The target is a HIT family protein from Bacteroidota.

Target sequence: MEGFKNKFQTDRYTVFQVGNWIISLRPQQVTIGSLIVFLNRPCTDLSNLTEEESLHLGEVFKFVNKLLKSSFLPDKINYLALMMVDDQVHFHVIPRYKTSVVFEGKQYEDIAWPKPPNLMEALSLSDDVVESICEYLKISPKSE

Starting nanobody, numbered sequentially along its chain: EVQLVESGGGLVQAGGSLRLSCVASGISGNLVGMAWYRQPPGNERDWVATIYLDFVVYADSVKGRFTVSRDNAKNTLYLQMNSLEPEDTATYYCWDFRSRIWGQGTLVTVSS

Predicted structure:
């Protein structure tokens, strides 16, 4: 758990929390707006969620969909629960763009579209841009 | 700087009600993502509810008894607590996800 939080800098990039679920900006942005949704208790098997955690996960997905749609207008959102390298229960949430997305006047592409996202290939972003994405997600999102 | 000030705590009999307020100052724009937490005496802080725009999710232990609302004109988050139980005794904190700050807390004591 501590190693997972350090790897993803979750104390720095937490956007929201719903029950035991934390929604954090993924420091390595596969696409603009990439998030990590993780269970904030030691748990290494997705089948071991409590009933409450399972119900709250539905609310988390509704929240994430609204947040990303209003912030970046992605064409699709991919949810990946792999737990191969890091076994703590988590989802990579990767907004997908058929053409591109503009953030702070710069254009970013989803190179893998329409193939599955490559979690090992992050955008080349400065720390300042990553912080700006995090801040943008935390402020007033636009109407649907 | 952003500051959060909670108020409205006090001593109340089981079955009673209280309304807590959290006034935010130094906030740029509307209050978007905020939460209520509580810390029972001698225990860790527990999540109570999260609000984002019109979207509110509650801990199962308070669902149906507690209601979160806000007044953006006053930069104020509210927690209406009904049907209070001794287990609700705690210091209640508001949290702003953007600034990552806590208020000072307000103590709620529920006696049987």
């Amino acid at each position: 758990m501590e190693g997972f939080k350090n790897k993803f800098q979750t104390d720095r990039y937490t956007v929201f929390q719903v029950g035991n679920w934390i929604i954090s900006l993924r420091p390595q942005q596969v696409t603009i707006g990439s998030l990590i949704v993780f269970l904030n208790r030691p748990c290494t098997d997705l089948s071991n969620l409590t009933e409450e955690e399972s119900l709250h996960l539905g609310e988390v997905f509704k929240f994430v969909n609204k947040l990303l749609k209003s912030s970046f207008l992605p064409d699709k959102i991919n949810y990946l629960a792999l737990m191969m390298v890091d076994d703590q229960v988590h989802f990579h949430v990767i907004p997908r763009y058929k053409t591109s997305v503009v953030f702070e006047g710069k254009q970013y592409e989803d190179i893998a579209w329409p193939k599955p996202p490559n979690l090992m290939e992050a955008l080349s972003l400065s720390d300042d841009v990553v912080e700006s994405i995090c801040e943008y997600l935390k402020i007033s999102p636009k109407s649907e | 700087e952003v500051q959060l000030v909670e108020s409205g705590g006090g001593l109340v009999q089981a079955g009673g009600s209280l309304r807590l307020s959290c006034v935010a100052s130094g906030i740029s724009g509307n209050l978007v993502g905020m939460a209520w937490y509580r810390q029972p005496p001698g225990n860790e802080r527990d999540w109570v509810a999260t609000i984002y725009l019109d979207f509110v999710v509650y801990a199962d232990s308070v669902k149906g008894r507690f209601t979160v609302s806000r007044d953006n004109a006053k930069n104020t988050l509210y927690l209406q607590m009904n049907s209070l139980e001794p287990e609700d005794t705690a210091t209640y904190y508001c949290w702003d996800f953007r600034s990552r700050i806590w208020g000072q807390g307000t103590l709620v004591t529920v006696s049987s």

Every structure here is computed, and every verdict on binding is a prediction drawn from those models, not a measurement.

## Step 1: A59L

We begin with A59L in the binder's CDR2, and it ranks higher than the starting design. Alanine and leucine both merely graze target Glu52. Elsewhere, binder Trp47 gains packing against target Gln17 while some other contacts fall away, so the benefit has no clear explanation. This variant becomes the current lead.

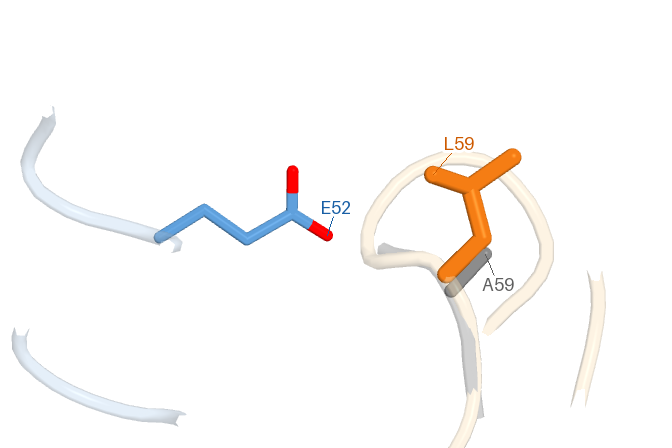
A59L beside target Glu52, with the old side chain in gray, the new one in orange and the target in blue. In every panel, a dashed line is a polar contact in that particular model; a bond that most other predictions lack is treated as absent in the text.

## Step 2: S28T

Next comes S28T in CDR1, which is predicted to be tolerated, ranking about level. Neither side chain keeps a steady hold on the target, which probably explains why an extra methyl group matters so little. We keep serine.

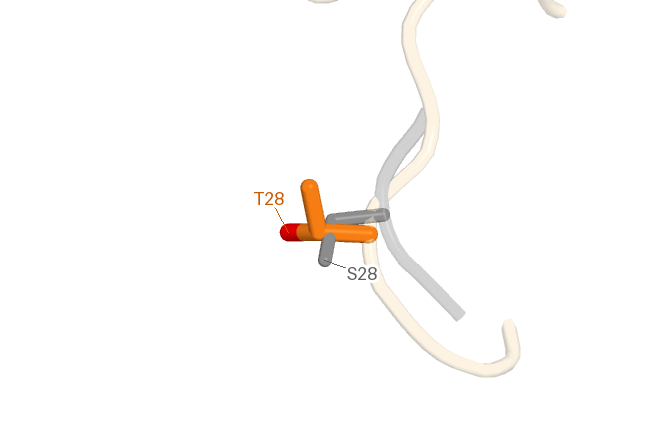
S28T, with no target residue near enough to draw.

## Step 3: F97L and R100L

With F97L and R100L together in CDR3, predicted affinity decreases sharply. In the current lead, Phe97 rests against target Phe16 and Gln17, and binder Arg100 hydrogen-bonds to the backbone of target Asp11. Leucine offers neither an aromatic face nor a side-chain donor, and the variant cannot be placed reliably on the target. Either loss could be responsible; both substitutions are dropped.

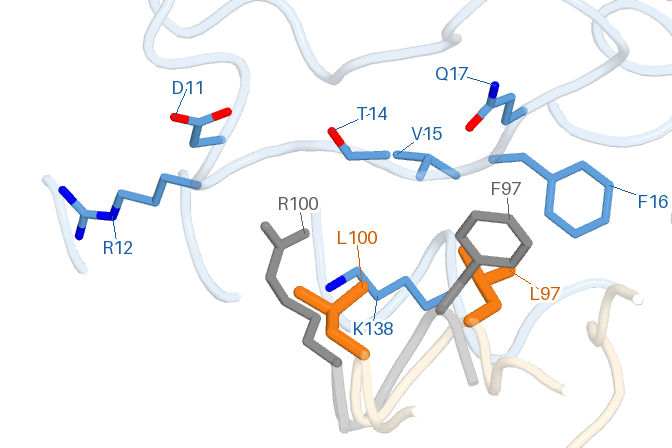
F97L and R100L, with target residues including Asp11, Phe16, Gln17 and Lys138.

## Step 4: F97W

F97W alone ranks lower than the current lead. The larger ring retains target Phe16 and Gln17 and also reaches Thr14 and Val15, but binder Tyr37 stops packing against target Gln17. Perhaps, in this setting, the added bulk disturbs its neighbors. Phenylalanine stays.

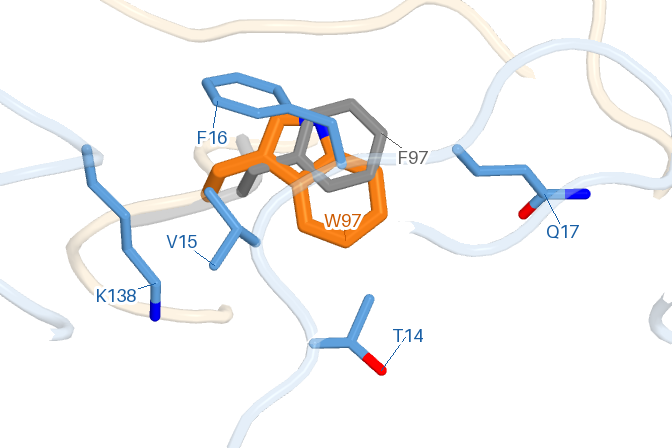
F97W against target Thr14, Val15, Phe16, Gln17 and Lys138.

## Step 5: Y52R and R100K

Pairing Y52R in CDR2 with R100K in CDR3 is predicted to be severely damaging, and is set aside. Binder Tyr52 normally lies against target Phe16, Phe63 and Ser140, a largely aromatic patch that seems a poor home for a charge. Lysine preserves the charge of binder Arg100 but not its hydrogen-bonding geometry. No trustworthy model of the complex emerges, and we cannot separate the two effects.

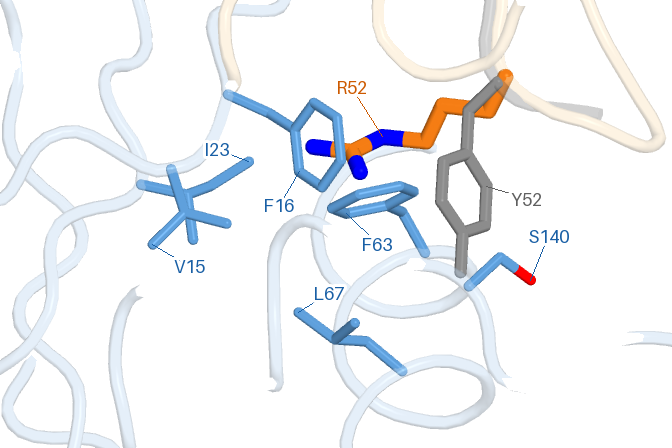
Y52R laid onto the earlier design's pose, near target Phe16, Phe63, Leu67 and Ser140.

## Step 6: Y52F

Y52F removes just a hydroxyl, and predicted affinity decreases. The ring still meets target Phe16 and Phe63, but trades target Ser140 for Leu67. The binder's framework residues Tyr37 and Trp47 also lose their packing against target Gln17. The hydroxyl may therefore help seat the binder, and we retain tyrosine.

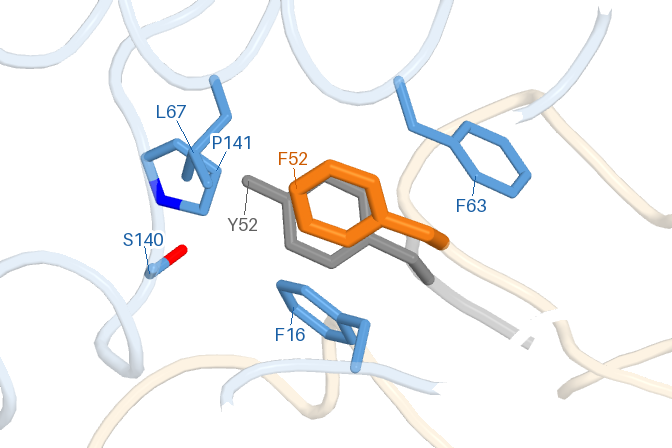
Y52F among target Phe16, Phe63, Leu67, Ser140 and Pro141.

## Step 7: F97Y

Back in CDR3, F97Y leaves the ranking essentially unchanged. Where phenylalanine leans on target Phe16 and Gln17, tyrosine covers target Val15 and Phe16 and hydrogen-bonds to the Gln17 backbone. That bond may only repay the cost of taking the hydroxyl out of water. The current lead stands.

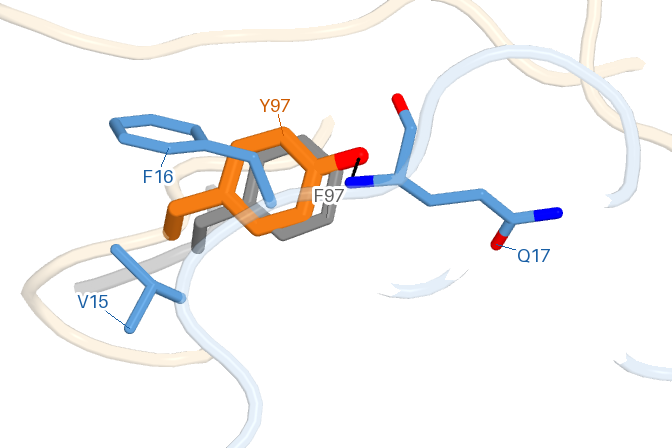
F97Y beside target Val15, Phe16 and Gln17.

## Step 8: G33S, V57A and F97W

Now each CDR changes, through G33S, V57A and F97W, and predicted affinity increases greatly. Binder Gly33 only brushes target Phe16, whereas serine hydrogen-bonds to the backbone of target Val15, on a strand. At binder position 57, alanine keeps target Val18 but releases His56 and Glu59. Binder Trp97 spreads across target Thr14, Val15 and Phe16, and its backbone bonds to target Lys138.

Remember that F97W alone ranks lower, so its companions apparently accommodate or outweigh it. This step cannot divide the credit, and all three enter the current lead.

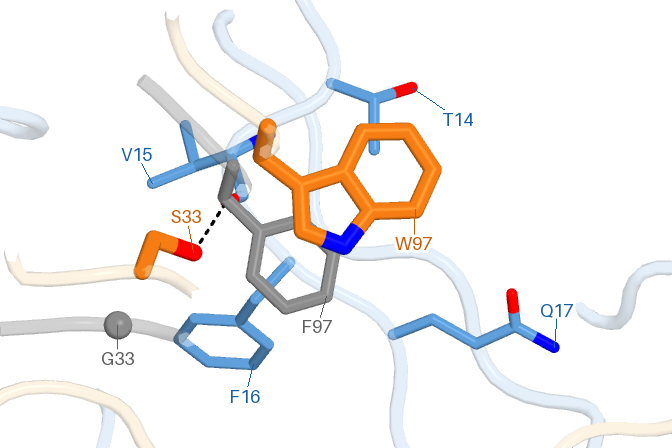
F97W and G33S along target Thr14, Val15, Phe16 and Gln17.

## Step 9: N30H, L53R and L59Y

The combination of N30H in CDR1 with L53R and L59Y in CDR2 ranks far lower. Histidine loosens the contact that binder Asn30 makes with target Ser140. Arginine gives up leucine's packing against target Phe63, instead touching Pro141 and hydrogen-bonding to Ser70 and the Ile139 backbone. Binder Tyr59 settles against target Glu52. The new polar bonds may not compensate for lost hydrophobic contact, though no single substitution can be blamed. None is kept.

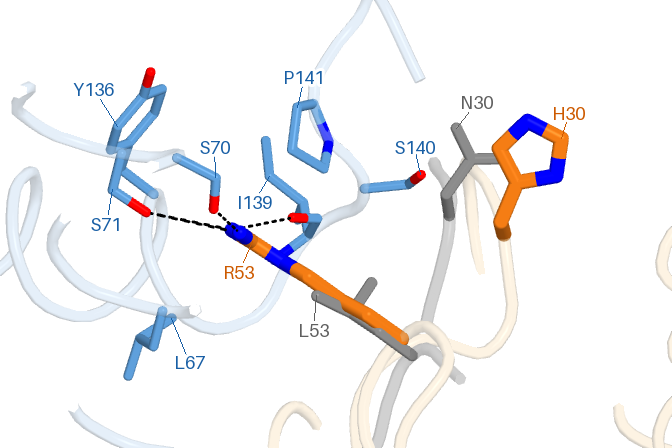
L53R and N30H, with target Ser70, Ile139, Ser140 and Pro141 among their neighbors.

## Step 10: N30Y, R98M and R100N

Together, N30Y, R98M and R100N are expected to hurt badly. In the current lead, Asn30 touches target Ser140, while in CDR3 Arg98 forms a salt bridge with target Glu135 and Arg100 bonds to the backbone of target Asp11. The variant finds no dependable binding arrangement. Removing both long, positive side chains is a plausible cause, although the bulkier tyrosine could contribute. We discard the set.

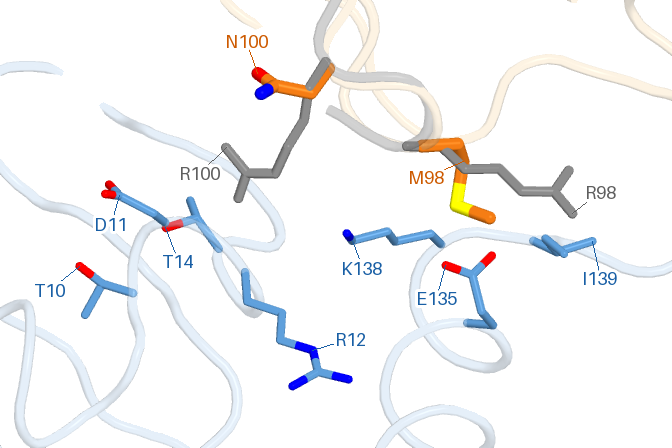
R100N and R98M laid onto the earlier design's pose, near target Asp11, Glu135, Lys138 and Ile139.

## Step 11: T50D

On its own, T50D in CDR2 is predicted to be highly damaging. Threonine does two jobs here, packing against target Phe16 and hydrogen-bonding to the Gln17 backbone. With aspartate, the binder's placement becomes uncertain. A likely reason is the cost of burying a negative charge beside an aromatic ring, with no hydroxyl left to donate a bond. Threonine remains.

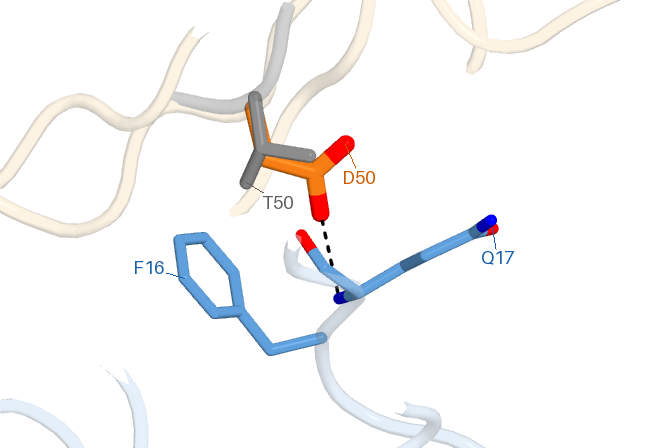
T50D next to target Phe16 and Gln17.

## Step 12: A57V

A57V restores the original CDR2 residue, and the design ranks far lower. Valine keeps target Val18 and adds contact with Glu59, but binder Lys63 loses its salt bridge to that glutamate, and binder Arg100 loses packing against target Asp11. The branched side chain may crowd the target's helix and shift the binder. This reversal isolates one substitution from step 8, showing that alanine matters in this background, so it stays.

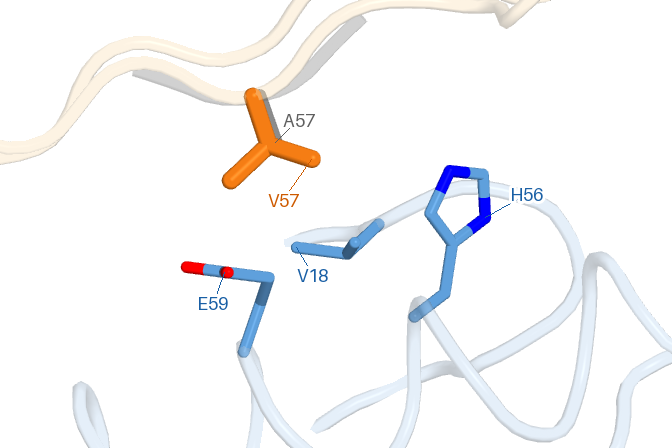
A57V facing target Val18, His56 and Glu59.

## Step 13: N30G and W97Y

When N30G accompanies W97Y, predicted affinity decreases. Glycine lets go of target Ser140. Tyrosine holds target Val15 and Phe16 and adds a bond to the Gln17 backbone, but lacks tryptophan's reach to Thr14. Binder Tyr52 also loses target Val15. Reduced coverage of the strand could explain the result, but either substitution might contribute, and the pair is dropped.

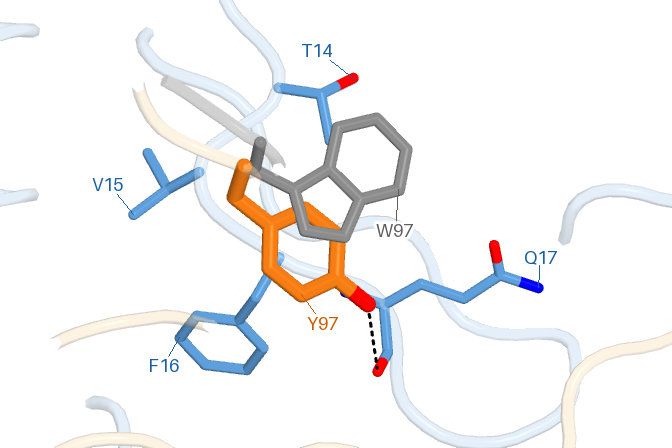
W97Y against target Thr14, Val15, Phe16 and Gln17.

## Step 14: N30G and F55V

N30G returns with F55V in CDR2, and this pair is predicted to be advantageous. Binder Gly30 only skims target Ser140, but its neighbor Gly29 now forms a backbone-to-backbone hydrogen bond with that serine, perhaps helped by glycine's flexibility. Valine keeps phenylalanine's contact with target Phe63, exchanging Val18 and Glu59 for Lys66.

Binder Thr50 now reaches target Phe63, and binder Tyr52 reaches target Lys66, suggesting that CDR2 settles closer to the helix. The binder's Lys63 salt bridge disappears, so it seems dispensable here. Both substitutions join the current lead, with their separate contributions unresolved.

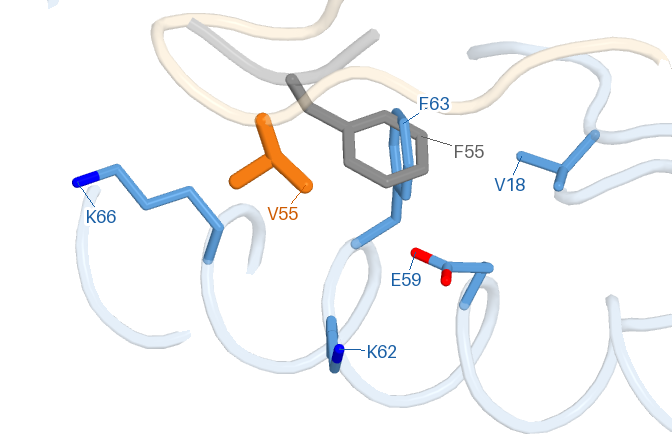
F55V near target Val18, Glu59, Lys62, Phe63 and Lys66.

## Step 15: T50I and R100E

With T50I and R100E, predicted affinity decreases steeply. Isoleucine lacks the hydroxyl that binder Thr50 presents to the backbone of target Gln17. Glutamate might suit nearby target Lys138, yet it cannot donate the bonds that binder Arg100 makes to the backbone of target Asp11 and Thr14. Either loss could matter, but the variant's modelled position is too uncertain to tell. Neither substitution is retained.

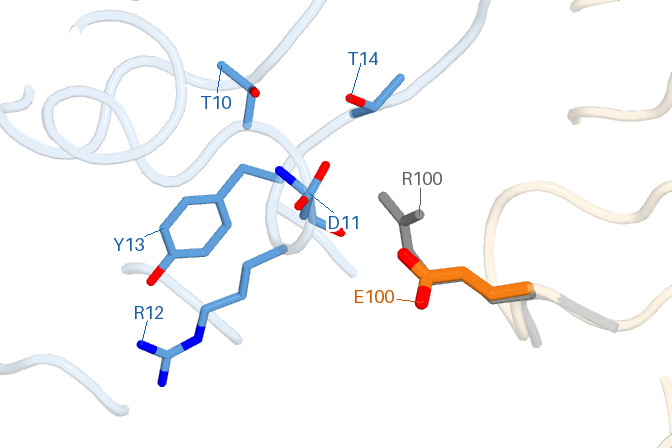
R100E laid onto the earlier design's pose, beside target Thr10 through Thr14.

## The resulting design

The best design overall comes from step 14. It carries N30G, G33S, F55V, V57A, A59L and F97W, and ranks far higher than the start.

Final sequence: EVQLVESGGGLVQAGGSLRLSCVASGISGGLVSMAWYRQPPGNERDWVATIYLDVVAYLDSVKGRFTVSRDNAKNTLYLQMNSLEPEDTATYYCWDWRSRIWGQGTLVTVSS

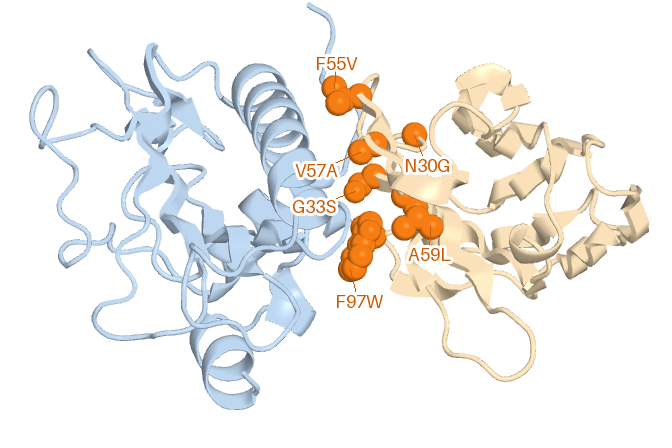
The final complex, with the target in pale blue, the binder in pale orange and side chains that differ from the start as orange spheres.

## What this target wants

The predictions favor a binder that covers the target's Thr14 to Val18 stretch with aromatic rings while hydrogen-bonding to its backbone. Binder Trp47 and Trp97 supply the rings, though Trp97 is favored only alongside other substitutions. Small hydroxyl-bearing side chains at binder positions 33 and 50 supply bonds.

Around target Glu59, Phe63 and Lys66, the models prefer tyrosine at binder position 52 and alanine at 57, with hydrophobic Leu53 and compact Val55 alongside. Leucine is favored at binder position 59, for unclear reasons. At the edges, the best design presents a glycine-rich CDR1 to target Ser140, Arg98 to target Glu135, and Arg100 to the backbone around target Asp11.

In the binder, the predictions argue against aspartate at 50, losing the hydroxyl at 52, and valine's extra bulk at 57. They also favor keeping both CDR3 arginines, with one caution: every variant replacing either ranks far lower, but each carries other substitutions too.